Researcher: The target is a head decoration protein from an unclassified Flavobacterium, possibly just one domain of it. The binder is a nanobody, numbered sequentially along its chain.

Target: MSRIIGSFYMKKTEDGNLQGEYTNNEQFTVSTENSVLLVAGPEPYLGEYATTWREPDKVMHARLIVSAISAKDTNTYAKYKLVWSDLNNVPIYEGEAILAEGLLIGHFVSLP

Starting nanobody: EVQLVESGGGLVQAGGSLRLSCVASGITVSTAWLAWYRQPPGNERDWVATIIKRYTDYADSVKGRFTVSRDNAKNTLYLQMNSLEPEDTATYYCWDIFGDIWGQGTLVTVSS

Backbone model:
């Protein structure tokens, strides 16, 4: 199984974009990811983004959708769901995050 | 039908400047996610620059020398190339990322 598993943080910038860093089980260093807001959601981190990150030999372009995971018995959104999709809208990574210290902090895994 | 047509390539001495144009039809340049790539002779296409809204990003090899911009009235994407080096010799392409449409390219040759 050649699944990619990693962790990230993202910070919302003043223009509504996300700037973050990530690493994964196949790299020894930390890499950047930049997401440009396309469609704002109802709360600051929620929405659809055009996202880009660098891999050793290429730049990657994808859609990122950030949504809330609702708890059935509370009014709070304890977790965020993230789905990265390729340019044909096929999901390629998914993850979950919490909002802590003004950062979206979470994990991601590759999808088959 | 989406079409992208590059122009402005040519022969230039090292240290010189060129401005490339990518005239678009079928999409609106002001809202599109667009990129410049280049293909050196005998090599694969390499990423040069990306623009979406106010976000721009550049390959390390061109940062500080190349500038991407738009003219919305002419529906045109530009690449201003300064301080050209022989290593910049390539065919330059513009790419509509969401539409996955490439132009036919314009050749830039930088002589030493």
């Amino acid at each position: 199984m050649s699944r990619i598993i990693g962790s990230f943080y993202m910070k919302k910038t003043e223009d509504g974009n996300l700037q973050g860093e990530y690493t994964n089980n196949e790299q020894f260093t930390v890499s950047t990811e930049n997401s440009v807001l396309l469609v704002a959601g109802p709360e600051p981190y929620l929405g659809e983004y055009a996202t880009t990150w660098r891999e050793p030999d290429k730049v990657m372009h994808a859609r990122l959708i950030v949504s809330a995971i609702s708890a059935k018995d509370t009014n709070t959104y304890a977790k965020y769901k993230l789905v990265w999709s390729d340019l044909n809208n096929v999901p390629i990574y998914e993850g979950e995050a919490i909002l802590a210290e003004g950062l979206l902090i979470g994990h991601f895994v590759s999808l088959p | 039908e989406v079409q992208l047509v590059e122009s402005g390539g040519g022969l230039v001495q090292a240290g010189g400047s060129l401005r490339l144009s990518c005239v678009a039809s079928g999409i609106t340049v002001s809202t599109a996610w667009l990129a410049w790539y280049r293909q050196p002779p005998g090599n694969e296409r390499d990423w040069v620059a990306t623009i979406i809204k106010r976000y721009t990003d550049y390959a390390d090899s061109v940062k500080g020398r190349f500038t991407v911009s738009r003219d919305n009235a002419k529906n045109t994407l530009y690449l201003q190339m300064n301080s050209l080096e022989p290593e910049d010799t390539a065919t330059y392409y513009c790419w509509d990322i969401f539409g996955d449409i490439w132009g036919q390219g314009t050749l830039v040759t930088v002589s030493s």

Where is the site?

Modeller: It lies mainly on strands, including the target's N34, V36 to L38, Y49 to T52, R54, V59 and H61 to R63, with L87 in a loop. All structures and binding changes here are computed, not measured. Each mutant is made from, and compared with, the best design so far.

Researcher: The binder's I52, in CDR2, rests against target V36. Rate I52L as a modification to binding.

Modeller: Beneficial, by prediction, so it is kept. Leucine touches the same valine. Its different branching may fit better, but the contacts don't explain the gain.

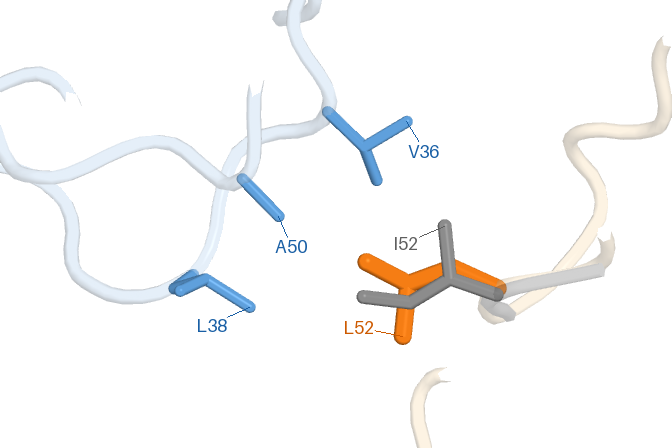
I52L near target V36, L38 and A50, with the old side chain gray, the new one orange and target residues blue. Throughout, dashed lines are the polar contacts of just the one model drawn; a bond that most other predictions lack is treated as absent in the text.

Researcher: The binder's L52 touches target V36, and Y55, also in CDR2, touches N34 and V36. Tell me if L52M with Y55R compromises binding.

Modeller: Yes, predicted binding is severely compromised, and no reliable pose emerges. Two flexible side chains, one charged, may suit the valine poorly, though either could be responsible.

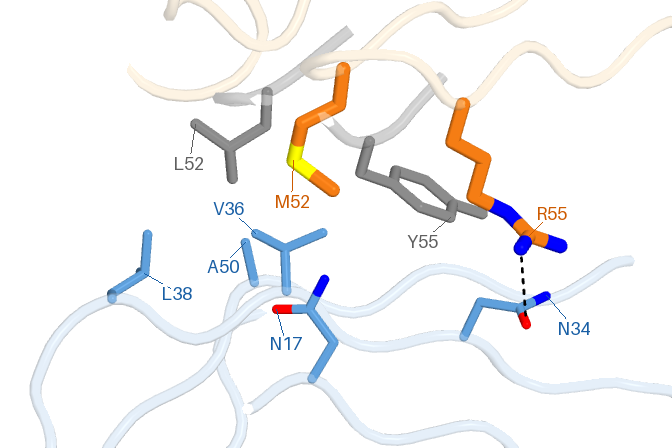
L52M and Y55R near target N34, V36 and A50.

Researcher: The binder's W33, in CDR1, lies against target A50, T51 and H61, and L52 against V36. Is the W33F, L52V mutant better, worse or the same?

Modeller: Better in the predictions, and both are kept. F33 retains A50 and H61, while V52 touches V36 and A50. The binder's K53 gains target V36, F98 gains A62, and D100 replaces I97 and F98 against L87. Smaller hydrophobic residues may let the surfaces settle together, but neither substitution can be credited alone.

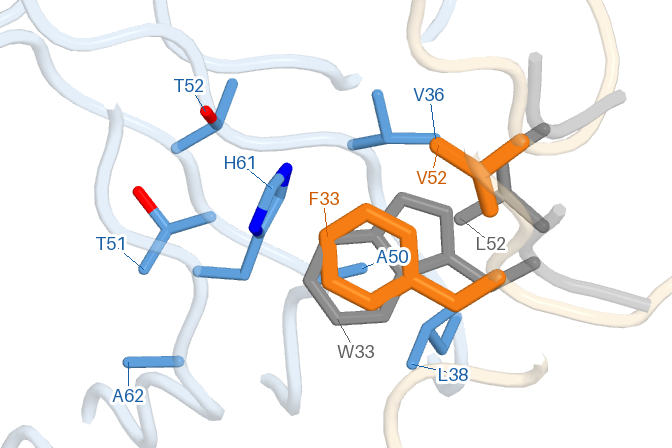
W33F and L52V near target V36, A50, T51 and H61.

Researcher: The binder's V52 touches target V36 and A50, while A59, in CDR2, has no steady partner. Say whether V52W with A59E hurts or helps.

Modeller: It is predicted to hurt badly, leaving no trustworthy pose. Tryptophan probably crowds the space valine occupies, although the new charge could contribute.

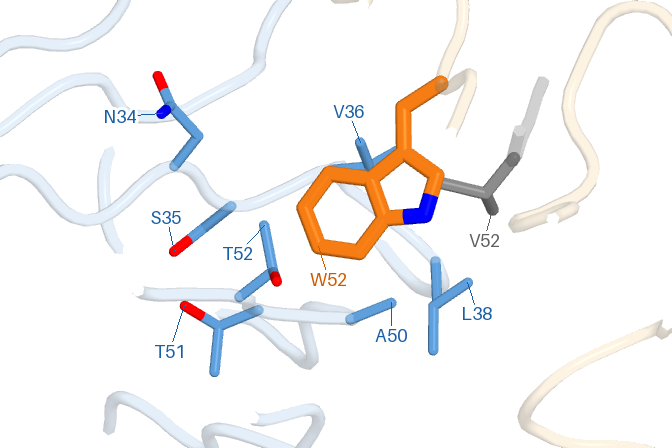
V52W near target V36, L38 and A50.

Researcher: The binder's T50, in CDR2, hydrogen-bonds to target H61, which I97 in CDR3 also touches. What's the verdict on T50N with I97L?

Modeller: Unfavourable, with weaker predicted binding. N50 touches H61 without the hydrogen bond, and L97 reaches both H61 and L87. The binder's R54 and Y55 engage target D15, while Y55 leaves N34. The lost bond may outweigh these additions.

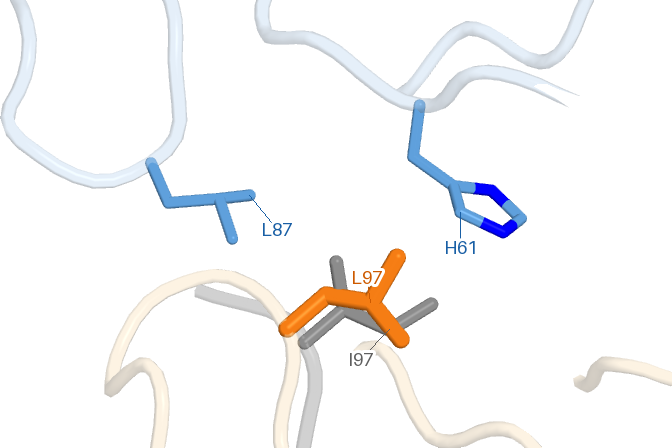
I97L near target H61 and L87.

Researcher: The binder's F33 touches target A50 and H61, and F98, in CDR3, touches L38, A50, A62 and R63. Rate F33Y with F98L.

Modeller: Very harmful, most likely, and the prediction finds no dependable pose. Burying a hydroxyl at 33 or losing the flat ring at 98 could each disturb the packing around target A50.

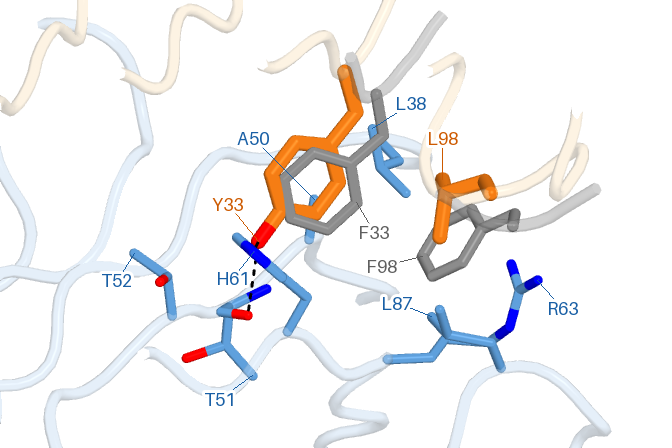
F33Y and F98L near target L38, A50, H61 and R63.

Researcher: The binder's F33 lies against target A50 and H61, and D100, in CDR3, against L87. Does F33P with D100G compromise binding?

Modeller: Yes, binding is predicted to weaken. P33 keeps only A50 and G100 has no steady contact, though the binder's I97 and F98 pick up L87. Both replacements are smaller and probably cover less of the target.

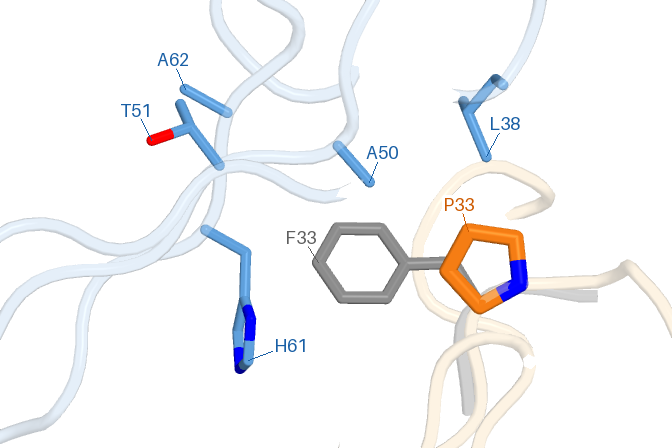
F33P near target A50 and H61.

Researcher: The binder's W95, in CDR3, touches target L87, and F98 touches L38, A50, A62 and R63. Is W95L with F98Y better, worse or the same?

Modeller: Far worse, as modelled. L95 has no steady contact, and Y98 keeps L38 and R63 but loses both alanines. The binder's K53 gains target L38, and I97 replaces D100 against L87. Leucine may be too short, and tyrosine's hydroxyl may displace the ring.

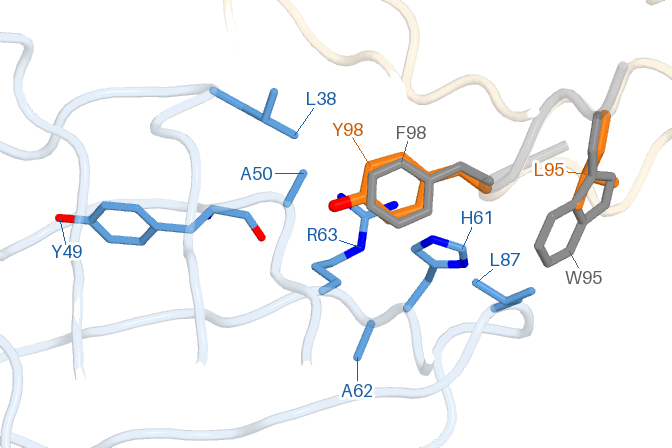
W95L and F98Y near target L38, A50, R63 and L87.

Researcher: The binder's Y55 touches target N34, V36 and T52, and hydrogen-bonds to N34. Does Y55I hurt or help?

Modeller: It hurts predicted binding. Isoleucine keeps only V36. Since nothing else is substituted, this suggests tyrosine's reach and polar tip matter beside the asparagine and threonine.

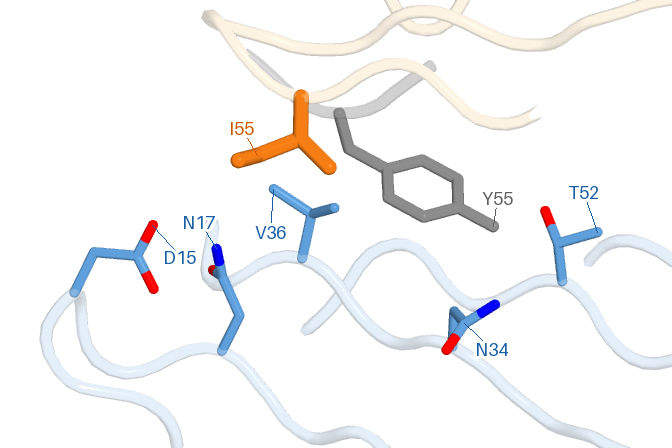
Y55I near target N34, V36 and T52.

Researcher: The binder's I97 touches target H61, and F98 touches L38, A50, A62 and R63. What's the verdict on I97D with F98W?

Modeller: Strongly unfavourable in the predictions, with no credible pose. Aspartate may be costly to bury, and tryptophan may not fit between those four residues.

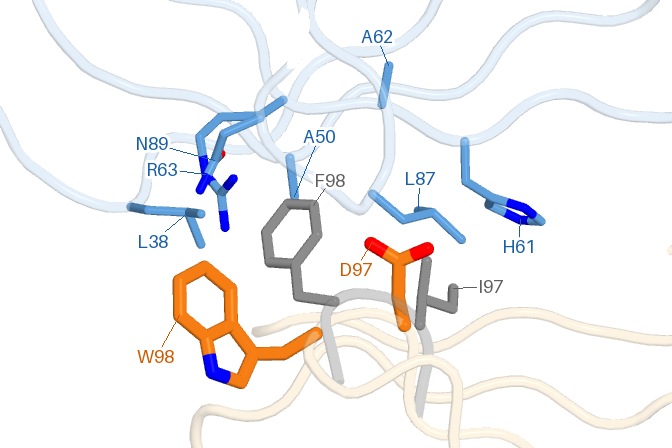
I97D and F98W, overlaid on the earlier design's pose, near target L38, H61 and R63.

Researcher: The binder's W95 meets target L87, and F98 meets L38, A50, A62 and R63. Rate W95Y with F98R.

Modeller: Predicted to be very harmful, and the pose is uncertain. Arginine would put a positive charge among nonpolar residues and beside target R63, though the smaller ring at 95 may also matter.

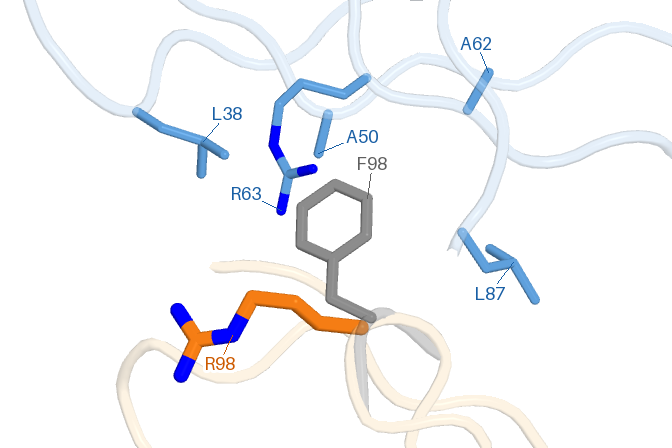
F98R, overlaid on the earlier design's pose, near target L38, A50 and R63.

Researcher: The binder's T50 hydrogen-bonds to target H61, and I97 rests against it. Tell me if T50S with I97L compromises binding.

Modeller: Yes, severely, by prediction. S50 only grazes H61, while L97 touches H61 and L87. The binder's R54 and Y55 again engage target D15, and W47 gains H61. However, Y55 leaves N34, D100 leaves L87, and D60 loses its salt bridge to the target's R54. Serine fares worse than asparagine alongside the same I97L, so a hydroxyl alone seems insufficient. Threonine's methyl may help position it.

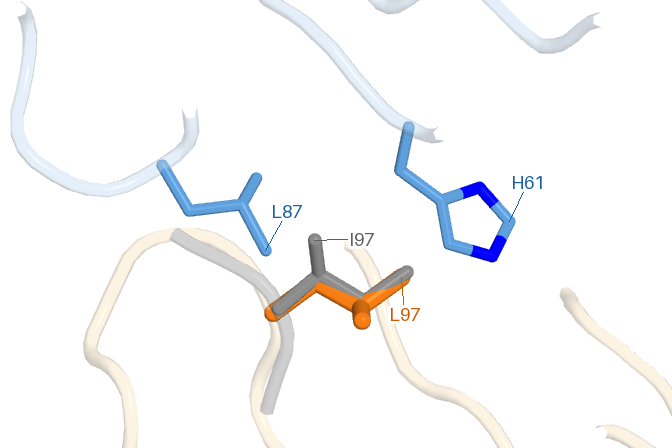
I97L beside target H61 and L87.

Researcher: The binder's F33 sits against target A50 and H61. Is F33Q better, worse or the same?

Modeller: Much worse, as computed. Glutamine leaves both and touches L38. The binder's F98 trades target L38 for L87, which D100 loses. This lone substitution suggests the nonpolar ring at 33 also helps keep CDR3 in place.

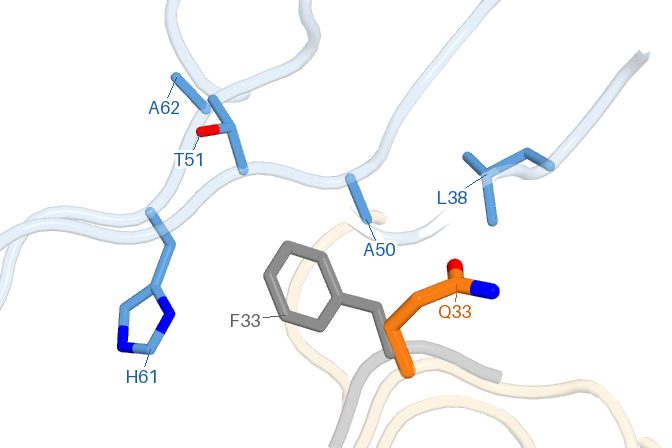
F33Q near target L38, A50 and H61.

Researcher: The binder's K53, in CDR2, touches target V36 and hydrogen-bonds to the L37 backbone. Y55 touches N34, V36 and T52, bonding to N34. Does K53I with Y55L hurt or help?

Modeller: It is expected to hurt greatly, and no convincing pose appears. Neither new side chain can hydrogen-bond, which may leave CDR2 poorly anchored.

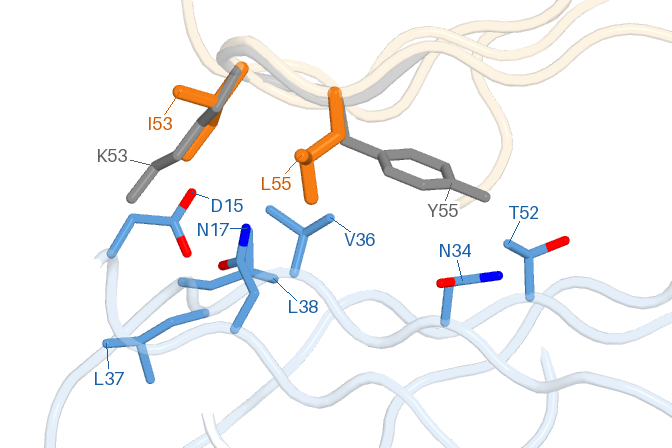
K53I and Y55L, overlaid on the earlier design's pose, near target N34, V36 and L37.

Researcher: The binder's T56, in CDR2, has no steady partner, and I97 touches target H61. What's the verdict on T56R with I97V?

Modeller: Favourable: predicted binding improves, and both are kept. R56 has no steady partner either, and V97 still touches H61. The contacts reveal neither the reason nor which substitution is responsible.

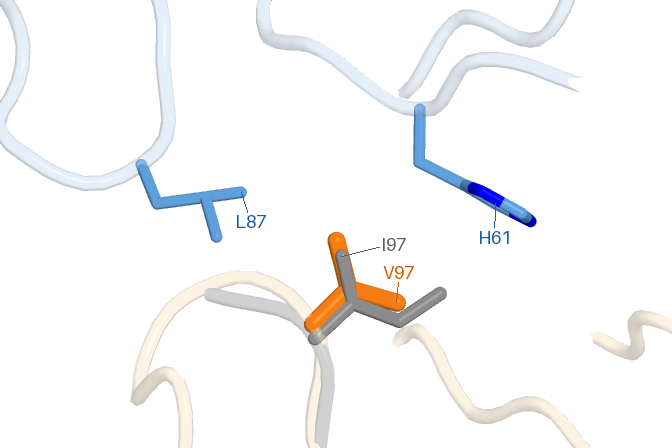
I97V near target H61 and L87.

Researcher: The binder's Y55 touches target N34, V36 and T52, and F98 touches L38, A50, A62 and R63. Rate Y55V with F98Y.

Modeller: Very harmful in the predictions, with no reliable pose. Valine probably lacks the needed reach, as isoleucine does, and the hydroxyl at 98 may add to the cost.

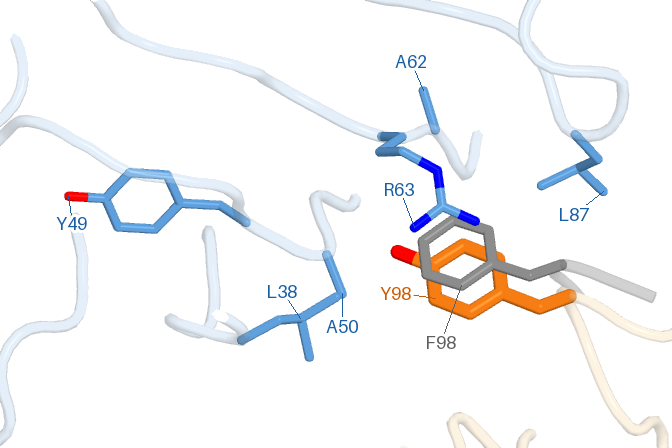
F98Y near target L38, A50, A62 and R63.

Researcher: The binder's K53 touches target V36 and bonds to the L37 backbone, while D100 touches L87. Does K53R with D100E compromise binding?

Modeller: Yes, predicted binding falls sharply. R53 keeps V36, but its hydrogen bond moves to the L38 backbone. E100 still touches L87, joined by the binder's V97 and F98. Both charges are conserved, so the longer side chains may shift the fit, but the contacts hardly explain so large a loss.

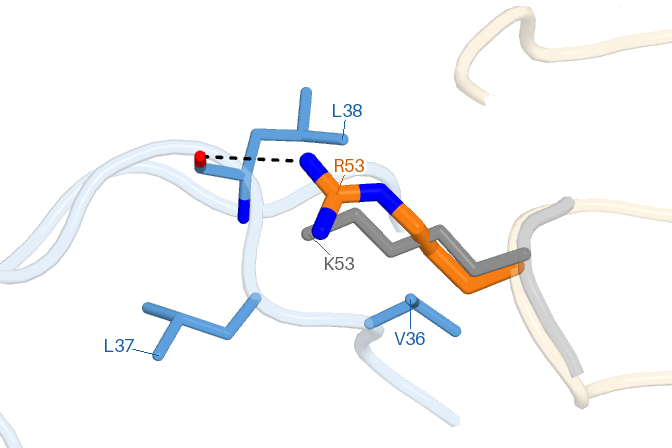
K53R near target V36, L37 and L38.

Researcher: The binder's V52 touches target V36, and D100 touches L87. Is V52K with D100W better, worse or the same?

Modeller: Far worse by prediction, with no dependable pose. Lysine brings a charge against a nonpolar valine, and tryptophan may crowd L87. Either could account for it.

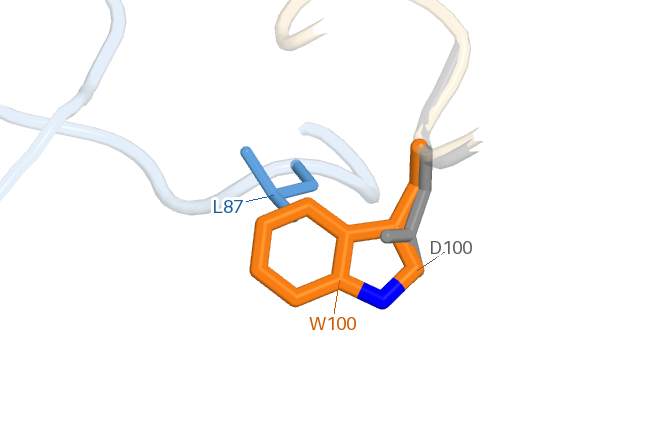
D100W, overlaid on the earlier design's pose, near target L87.

Researcher: Which design is best overall?

Modeller: The one carrying W33F, I52V, T56R and I97V. It is predicted to bind far better than the start, with a confidently modelled interface.

Final nanobody: EVQLVESGGGLVQAGGSLRLSCVASGITVSTAFLAWYRQPPGNERDWVATIVKRYRDYADSVKGRFTVSRDNAKNTLYLQMNSLEPEDTATYYCWDVFGDIWGQGTLVTVSS

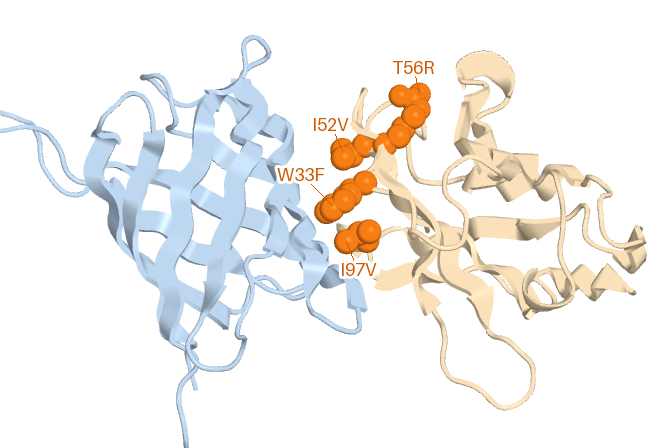
The final complex, target pale blue and binder pale orange, with side chains that differ from the start as orange spheres.

Researcher: What does this target want from a binder?

Modeller: The predictions favor close-fitting nonpolar side chains at the centre: phenylalanine at 33 against target A50 and H61, phenylalanine at 98 against L38, A50, A62 and R63, and tryptophan at 95 against H61 and L87. Compact hydrophobic residues suit 52, against V36, and 97, against H61.

Around these, they favor the binder's T50 bonding to target H61, K53 bonding to the L37 backbone, Y55 spanning N34, V36 and T52, and D100 beside L87. The binder's W47 covers target R54 and V59, while D57 and D60 form salt bridges with that arginine, though those three positions are untested.

They argue against trading the ring at 33 or 55 for glutamine or isoleucine, respectively. Bulk or charge at 52, and even conservative changes at 50, 53 or 98, also look risky, although that evidence comes only from paired substitutions.